# Mutating an antibody Fv against a HicB-like antitoxin

The target is a HicB-like antitoxin domain-containing protein from Eubacteriales.

Target sequence: MHKYEFPVLIERDEDGVYIGTVPSLRGCHSQTKTVPTLLKRIKEAILLCLEVEKEVPHLKFVGLQEVEVTAK

Starting heavy and light chains, each numbered sequentially: VH: QVQLVQSGAEVKKPGSSVKVSCKASGYTLRYYEMHWVRQAPGQGLEWIGYIFPKAGALEYNQKFKDKATITADESTNTAYMELSSLRSEDTAVYYCARIRVFKTYWGQGTLVTVSS VL: DIQMTQSPSTLSASVGDRVTITCSASSSVSDLHWYQQKPGKAPKLLIYTIDELASGVPARFSGSGSGTEFTLTISSLQPDDFATYYCHQYNSRGGTFGQGTKVEVK

Structure prediction before any mutation:
């Protein structure tokens, strides 16, 4: 029995749908109407991805940073 | 406004292949799941697979794993599904669909007819 | 792959009837959607996430269920409701449709 922590990127689209992606697990994502539901569903998605994934990335999560830029 | 426009009907011989296109407009396909679904004449819906470029997801129904190849061209905002080794049982209307929690959009369907 | 089995395959009903369609999954699913399809048209989302009505769907439609058993109910069938209904589940690894239930005029 092993405990894992995976960073989850949560974004909201123009329709108001929340999209969660797990950068360290290829293809792992969920889409829901609310963030609490997203966190529940992303756990299920993670468990499904771990059933087929034999290797978990060795990179340690440090953070996610928004960087502002201006372009024409 | 979201719109999915598929390529036109195809008539193919057994053993050949076909590539159906699905041009998305009104949104950027990278950020949404694009599903492919078929319906043989008089039959129910069969899920073929989906692609979600943002997450790097590409998944197939086991029935279609060796039959269908789903791709996306982000530069043209177009999804594709190629069917190989066509058989008469592959005659169906093929749909692309953006399937999202409470919002779905479907292409108009592409009839693929496989006959000698 | 999770298999979805709908019951009944065909249902004959009259306007005003209460109609119940069931969907059974081969293993537990946490989310399930219902689609309506009329001949010559693409499917239309009816209910999402087990029991939420899609935009513009009349209140006579409802969904319920959990685990492996799910139900679509039409409380008082209207002429516009004669169609084929599909349940659909999917997750990040795949999805499936039920085989469909045709609701036709008695």
């Amino acid at each position: 029995m092993h405990k894992y922590e995976f960073p989850v990127l949560i974004e909201r689209d123009e329709d108001g749908v929340y999209i969660g992606t797990v950068p360290s697990l290829r293809g792992c994502h969920s889409q829901t109407k609310t963030v609490p539901t997203l966190l529940k569903r992303i756990k299920e998605a993670i468990l499904l991805c771990l059933e087929v994934e034999k290797e978990v990335p060795h990179l340690k999560f440090v953070g996610l940073q928004e960087v502002e830029v201006t372009a024409k | 406004q979201v719109q999915l426009v598929q390529s036109g009907a195809e008539v193919k011989k057994p053993g050949s292949s076909v590539k159906v296109s699905c041009k998305a407009s009104g949104y950027t396909l990278r950020y949404y799941e694009m599903h492919w679904v078929r319906q043989a004449p008089g039959q129910g819906l069969e899920w073929i697979g989906y692609i979600f470029p943002k997450a790097g997801a590409l998944e197939y129904n086991q029935k279609f794993k060796d039959k269908a190849t789903i791709t996306a061209d982000e530069s043209t905002n177009t999804a594709y599904m190629e069917l190989s080794s066509l058989r008469s049982e592959d005659t169906a209307v093929y749909y692309c669909a953006r399937i999202r929690v409470f919002k779905t959009y479907w292409g108009q369907g592409t009839l693929v007819t496989v006959s000698s | 792959d999770i298999q979805m089995t709908q019951s009944p395959s065909t249902l004959s009903a009259s306007v005003g009837d209460r109609v119940t369609i069931t969907c059974s999954a081969s293993s537990s699913v946490s989310d399930l959607h219902w689609y309506q399809q009329k001949p010559g048209k693409a499917p239309k989302l009816l209910i999402y996430t087990i029991d939420e009505l899609a935009s513009g769907v009349p209140a006579r439609f409802s969904g319920s269920g959990s685990g492996t058993e799910f139900t679509l109910t039409i409380s008082s069938l209207q002429p516009d409701d004669f169609a084929t209904y599909y349940c659909h589940q999917y997750n990040s690894r795949g999805g499936t449709f039920g085989q469909g239930t045709k609701v036709e005029v008695k």

All structures and binding effects described here are computed predictions, not laboratory measurements.

## Mutant 1

Heavy Phe52, in CDR-H2, rests against target Ile19 and His29. True or false: p.Phe52Gln strengthens predicted binding.

Prediction: False; modelled binding weakens, so the starting design remains the current lead. Glutamine only grazes His29, suggesting that this patch prefers a nonpolar ring.

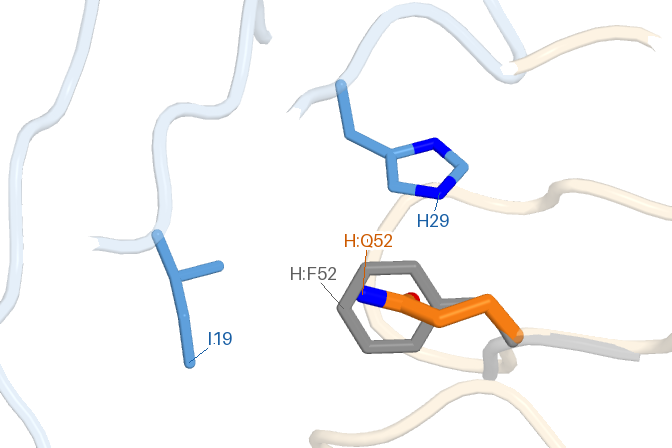
Heavy p.Phe52Gln, with the old side chain gray, the new one orange, and target Ile19 and His29 blue. The close-ups each come from a single predicted structure, whose polar contacts are dashed; the text goes by what most predictions agree on, which may be fewer bonds.

## Mutant 2

Heavy Gly56, in CDR-H2, brushes target Arg26 and Gly27. Does p.Gly56Ser make the modelled binder stickier?

Prediction: No, about equally sticky, and glycine stays. Serine leans on Arg26, apparently to little benefit.

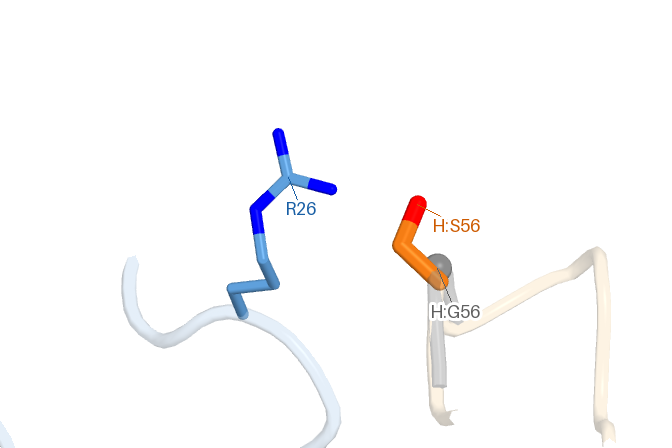
Heavy p.Gly56Ser beside target Arg26.

## Mutant 3

Heavy Phe102, in CDR-H3, contacts target Val17 and Lys33. Would swapping the current lead for p.Phe102Met improve predicted binding?

Prediction: Yes, an improvement, and this becomes the current lead. Methionine keeps both contacts, and heavy Val101 gains a backbone hydrogen bond to target Gln31, although heavy Arg98 and Arg100 lose polar contacts. A flexible nonpolar side chain may let the loop settle better.

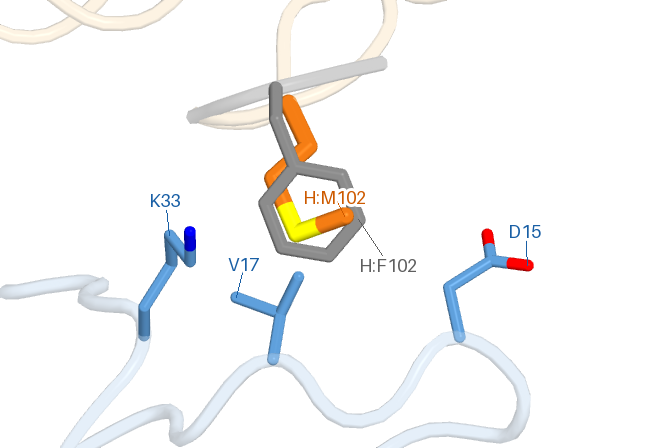
Heavy p.Phe102Met with target Asp15, Val17 and Lys33.

## Mutant 4

Heavy Glu33 (CDR-H1) hydrogen-bonds to target His29 and Gln31; light Ser92 (CDR-L3) skims target Gly27, His29 and Ala45. True or false: heavy p.Glu33Asp/light p.Ser92Val strengthens predicted binding.

Prediction: True, computed binding improves, and both mutations join the current lead. The shorter Asp33 scarcely reaches its partners, while Val92 nestles against target Ala45, Leu48 and Cys49. Covering that nonpolar helix face may help, but neither mutation is tested alone.

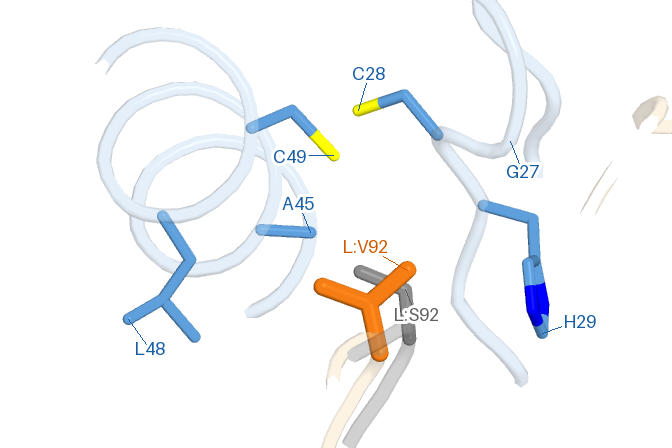
Light p.Ser92Val near target Ala45, Leu48 and Cys49.

## Mutant 5

Light Arg93, in CDR-L3, lies against target Leu48, hydrogen-bonds to its backbone and forms a salt bridge with target Glu51. Does p.Arg93Ser make the modelled binder stickier?

Prediction: No, about equally sticky, so arginine stays. Serine hardly reaches Leu48, but light Asp31 regains a salt bridge with target Arg41, perhaps compensating.

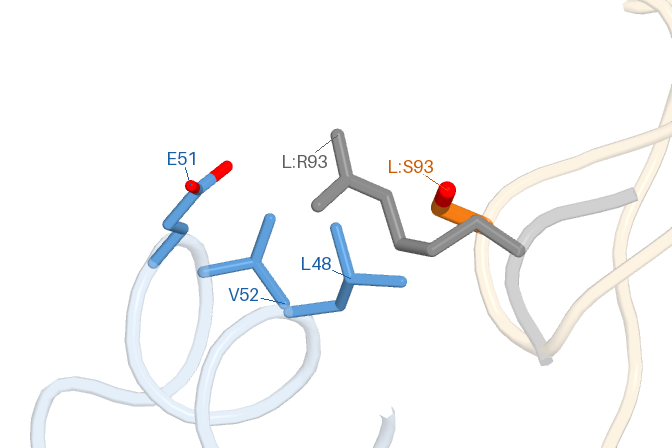
Light p.Arg93Ser with target Leu48, Glu51 and Val52.

## Mutant 6

Heavy Asp33 only brushes target His29 and Gln31. Would adopting p.Asp33His improve predicted binding?

Prediction: No, a large setback. Histidine presses against His29 and hydrogen-bonds to it, gains that leave the decline unexplained.

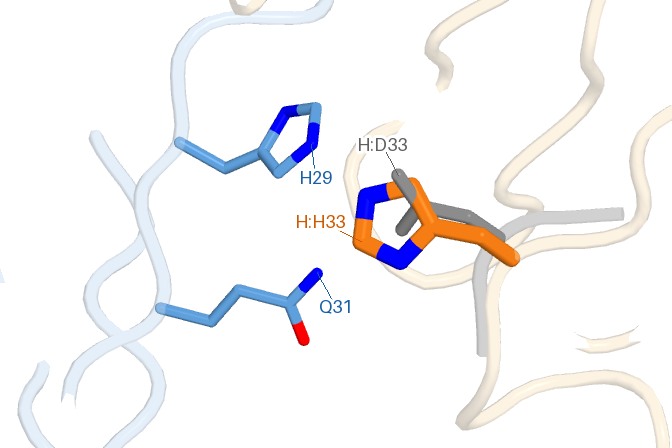
Heavy p.Asp33His beside target His29 and Gln31.

## Mutant 7

Heavy Phe52 now touches target His29, and light Arg93 engages target Leu48 and Glu51. True or false: heavy p.Phe52Asp/light p.Arg93Thr strengthens predicted binding.

Prediction: False; expected binding is far weaker, and the complex cannot be modelled reliably. Replacing the ring with a charge is the likelier cause, since light position 93 tolerates serine, but the effects are not separated.

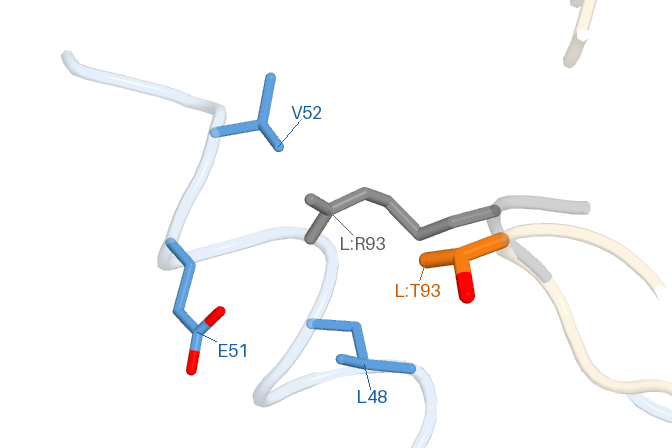
Light p.Arg93Thr with target Leu48, Glu51 and Val52.

## Mutant 8

Light Arg93 reaches Leu48 and Glu51 on the target's helix. Does p.Arg93Pro make the modelled binder stickier?

Prediction: No, far less sticky. Proline touches Leu48, but light Asn91 and Val92 lose their hold on it. Proline's constrained backbone probably distorts the loop.

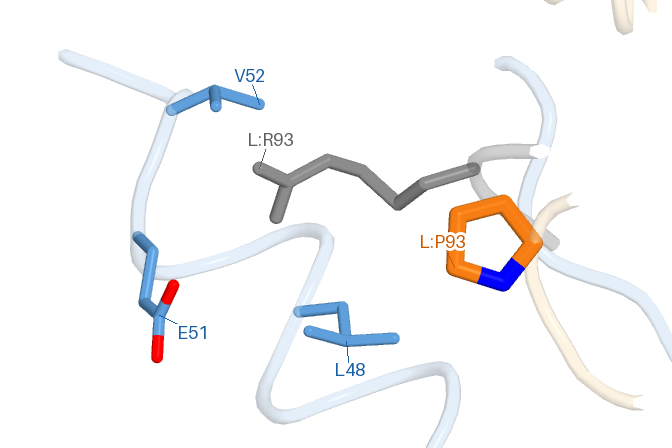
Light p.Arg93Pro near target Leu48, Glu51 and Val52.

## Mutant 9

Heavy Phe52 sits against target His29. Would swapping the current lead for p.Phe52Trp improve predicted binding?

Prediction: No, a large setback. Tryptophan contacts target Ile19 and His29, while light Val92 loses target Cys49. The larger ring may shift the fit elsewhere.

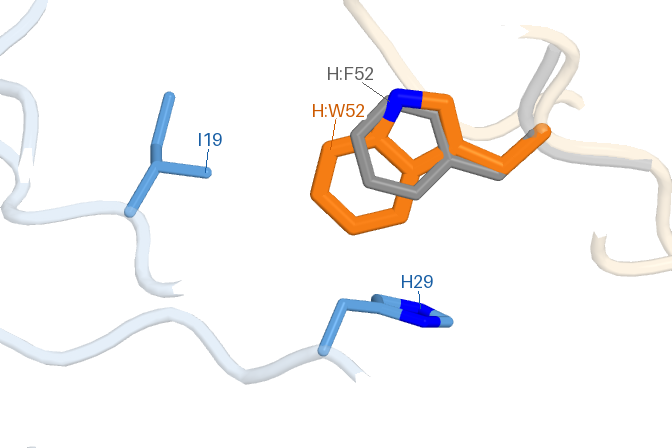
Heavy p.Phe52Trp with target Ile19 and His29.

## Mutant 10

Heavy Ala57, in CDR-H2, lies against target Gly27. True or false: p.Ala57Leu strengthens predicted binding.

Prediction: False; computed binding is much weaker, with no dependable binding geometry. There is probably too little room for leucine against the target's loop.

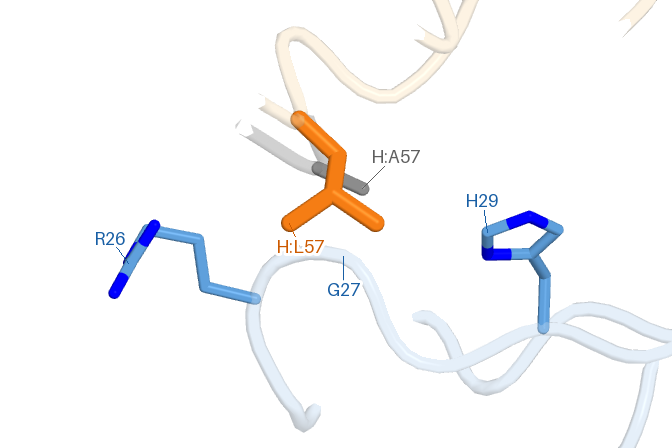
Heavy p.Ala57Leu with target Arg26, Gly27 and His29.

## Mutant 11

Heavy Asp33 grazes target His29 and Gln31, and heavy Ala57 meets target Gly27. Does p.Asp33Ser/p.Ala57Phe make the modelled binder stickier?

Prediction: No, far less sticky, and its placement is uncertain. Crowding at position 57 would match the leucine result, though serine may contribute.

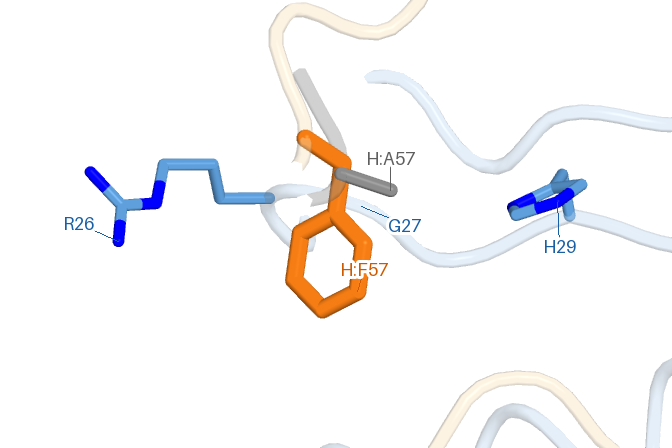
Heavy p.Ala57Phe with target Arg26, Gly27 and His29.

## Mutant 12

Light Tyr48, in the framework, rests on target Lys33, while light Arg93 holds target Leu48 and Glu51. Would adopting p.Tyr48Arg/p.Arg93Tyr improve predicted binding?

Prediction: No, a large setback. Tyr93 keeps the Leu48 contacts and adds target Cys49, but forfeits the salt bridge. Arg48 puts a positive charge beside Lys33, making repulsion a plausible, unisolated cause.

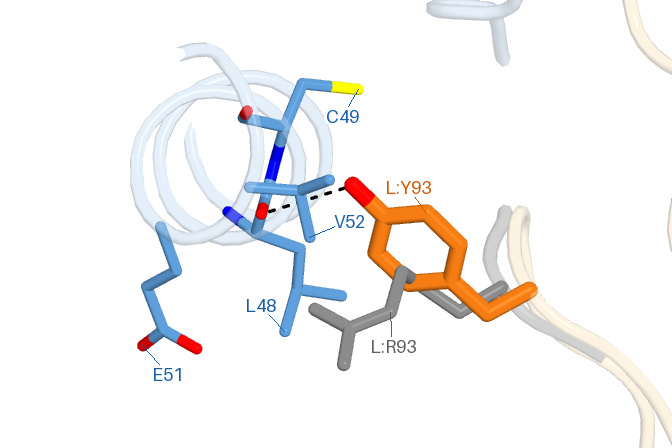
Light p.Arg93Tyr near target Leu48, Cys49, Glu51 and Val52.

## Mutant 13

Light Val92 contacts target Ala45, Leu48 and Cys49. True or false: p.Val92Thr strengthens predicted binding.

Prediction: False; expected binding is essentially unchanged, and valine stays. The similarly shaped threonine keeps Ala45 and Leu48, and its hydrogen bonds to the target backbone at Gly27 and His29 may offset losing Cys49.

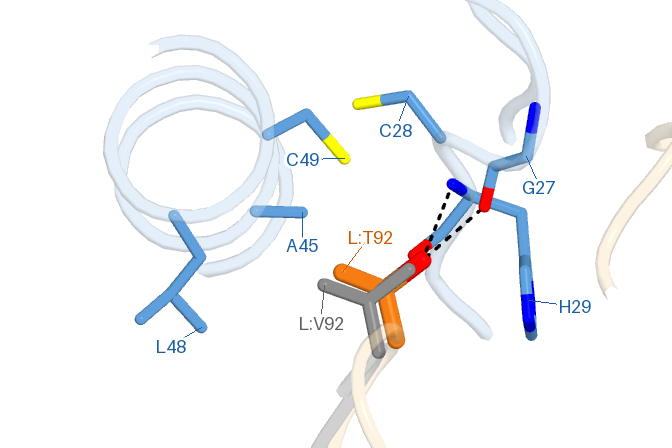
Light p.Val92Thr among target Gly27, His29, Ala45, Leu48 and Cys49.

## Mutant 14

Heavy Arg100, in CDR-H3, forms a salt bridge with target Asp13, hydrogen-bonds to Gln31 and lies along Val17 and Ile19. Does p.Arg100Gln make the modelled binder stickier?

Prediction: No, about equally sticky, so arginine remains. Glutamine hydrogen-bonds to Asp13 and Gln31 and still touches Val17, suggesting the charge is dispensable.

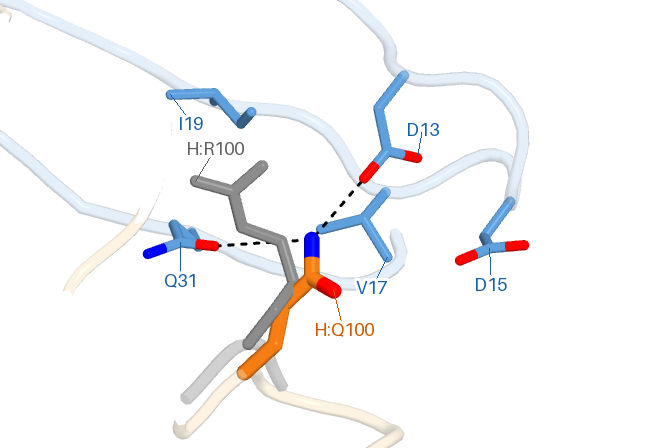
Heavy p.Arg100Gln with target Asp13, Val17, Ile19 and Gln31.

## Mutant 15

Heavy Thr104, in CDR-H3, makes no lasting contact with the target. Would swapping the current lead for p.Thr104Ile improve predicted binding?

Prediction: Yes, an improvement, and it becomes the current lead. Isoleucine also stays clear of the target. Light Asp31 regains its salt bridge with target Arg41, while some contacts with target Lys33 disappear. The benefit is presumably indirect; contacts alone do not explain it.

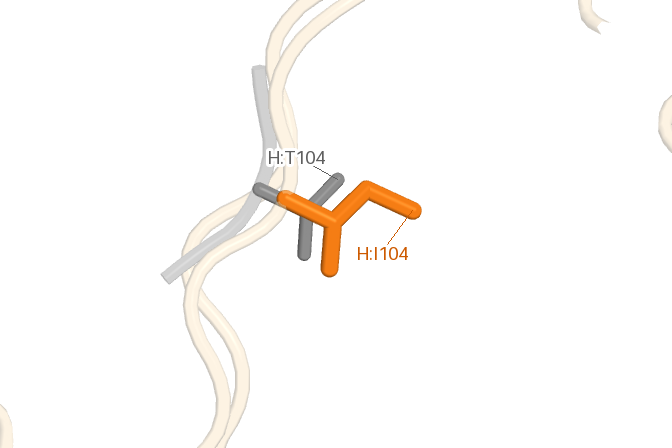
Heavy p.Thr104Ile, with no target residue near enough to show.

## Mutant 16

Heavy Tyr50 (CDR-H2) touches and hydrogen-bonds to target His29; heavy Val101 (CDR-H3) contacts target Val17, Gln31, Thr32 and Lys33. True or false: p.Tyr50Thr/p.Val101Ile strengthens predicted binding.

Prediction: False; modelled binding is far weaker. Ile101 keeps valine's partners, but Thr50 loses touch with the target. Removing the ring from His29 seems the likelier cause, though isoleucine's extra bulk could matter.

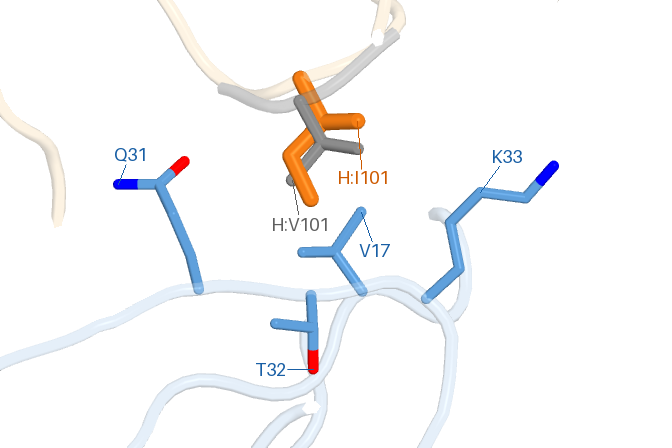
Heavy p.Val101Ile with target Val17, Gln31, Thr32 and Lys33.

## Mutant 17

Heavy Tyr32 (CDR-H1) hydrogen-bonds to target Glu14, and heavy Met102 covers target Val17. Does p.Tyr32Lys/p.Met102Arg make the modelled binder stickier?

Prediction: No, far less sticky. Lys32 forms a salt bridge with Glu14, but Arg102 leaves Val17 for the positively charged target Lys33, and heavy Phe52 and Arg100 lose target Ile19. Lost nonpolar packing may outweigh the new bridge, though neither mutation is isolated.

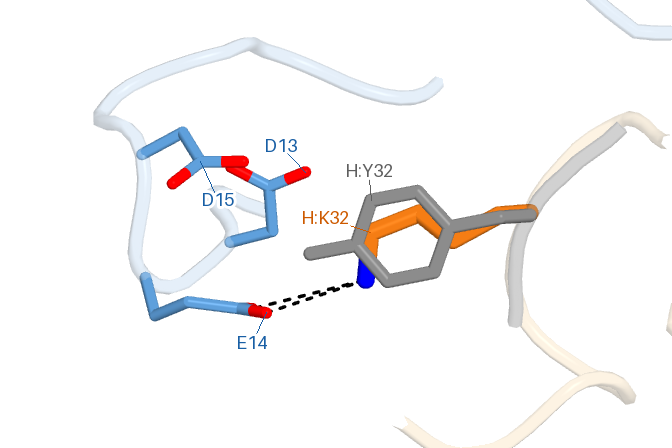
Heavy p.Tyr32Lys beside target Asp13, Glu14 and Asp15.

## Mutant 18

Heavy Tyr50 and Phe52 both meet target His29, and Phe52 also covers target Ile19. Would adopting p.Tyr50Leu/p.Phe52Tyr improve predicted binding?

Prediction: No, a setback. Leu50 finds no stable target partner, and Tyr52 keeps His29 but loses Ile19. Either loss could be responsible.

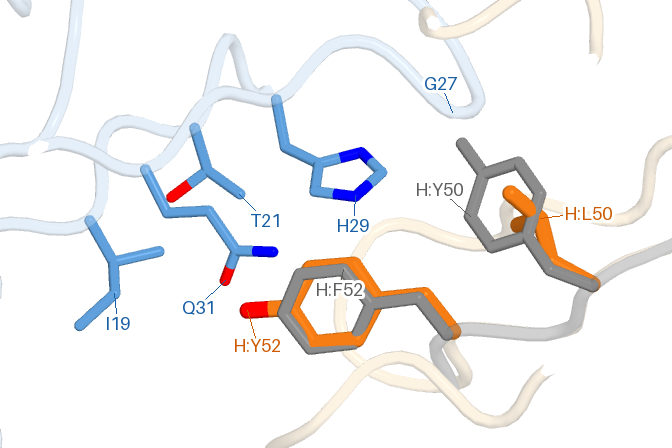
Heavy p.Tyr50Leu/p.Phe52Tyr near target Ile19, His29 and Gln31.

## The resulting design

Mutant 15 is the best overall, with predicted binding far better than the starting design's. It carries heavy p.Glu33Asp/p.Phe102Met/p.Thr104Ile and light p.Ser92Val.

Final sequence: VH: QVQLVQSGAEVKKPGSSVKVSCKASGYTLRYYDMHWVRQAPGQGLEWIGYIFPKAGALEYNQKFKDKATITADESTNTAYMELSSLRSEDTAVYYCARIRVMKIYWGQGTLVTVSS VL: DIQMTQSPSTLSASVGDRVTITCSASSSVSDLHWYQQKPGKAPKLLIYTIDELASGVPARFSGSGSGTEFTLTISSLQPDDFATYYCHQYNVRGGTFGQGTKVEVK

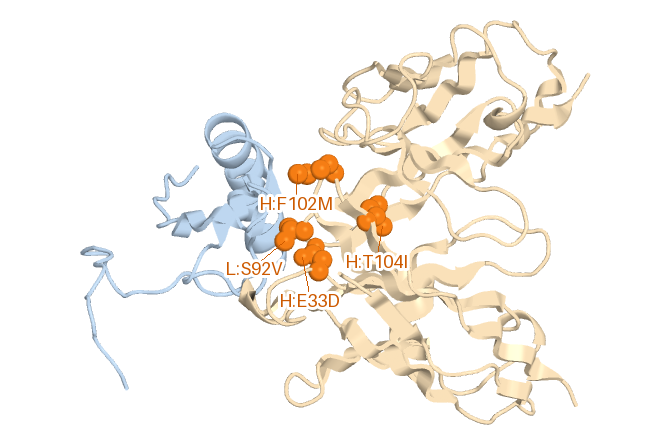
The final complex, with the target pale blue, the binder pale orange and the mutated side chains as orange spheres.

## What this target wants

Around target Ile19, Gly27 and His29, the predictions favor tyrosine at heavy 50, phenylalanine at heavy 52 and a small alanine at heavy 57. Aspartate suits heavy 33, though its own benefit is unproven.

Near target Val17, they favor nonpolar heavy Val101 and Met102, plus a long hydrogen-bonding side chain at heavy 100. Heavy Ile104 appears to help indirectly. Against the target's helix, they favor a compact branched residue, valine or threonine, at light 92, and accept arginine or serine at light 93.

Modelled salt bridges join heavy Lys54, heavy Lys103 and light Asp31 to target Glu11, Asp15 and Arg41, respectively, although no mutant tests those positions.

The predictions disfavor glutamine or tryptophan at heavy 52, bulk at heavy 57, histidine at heavy 33 and proline at light 93. Less certainly, the paired mutations argue against removing heavy Tyr50 or placing positive charge beside target Lys33.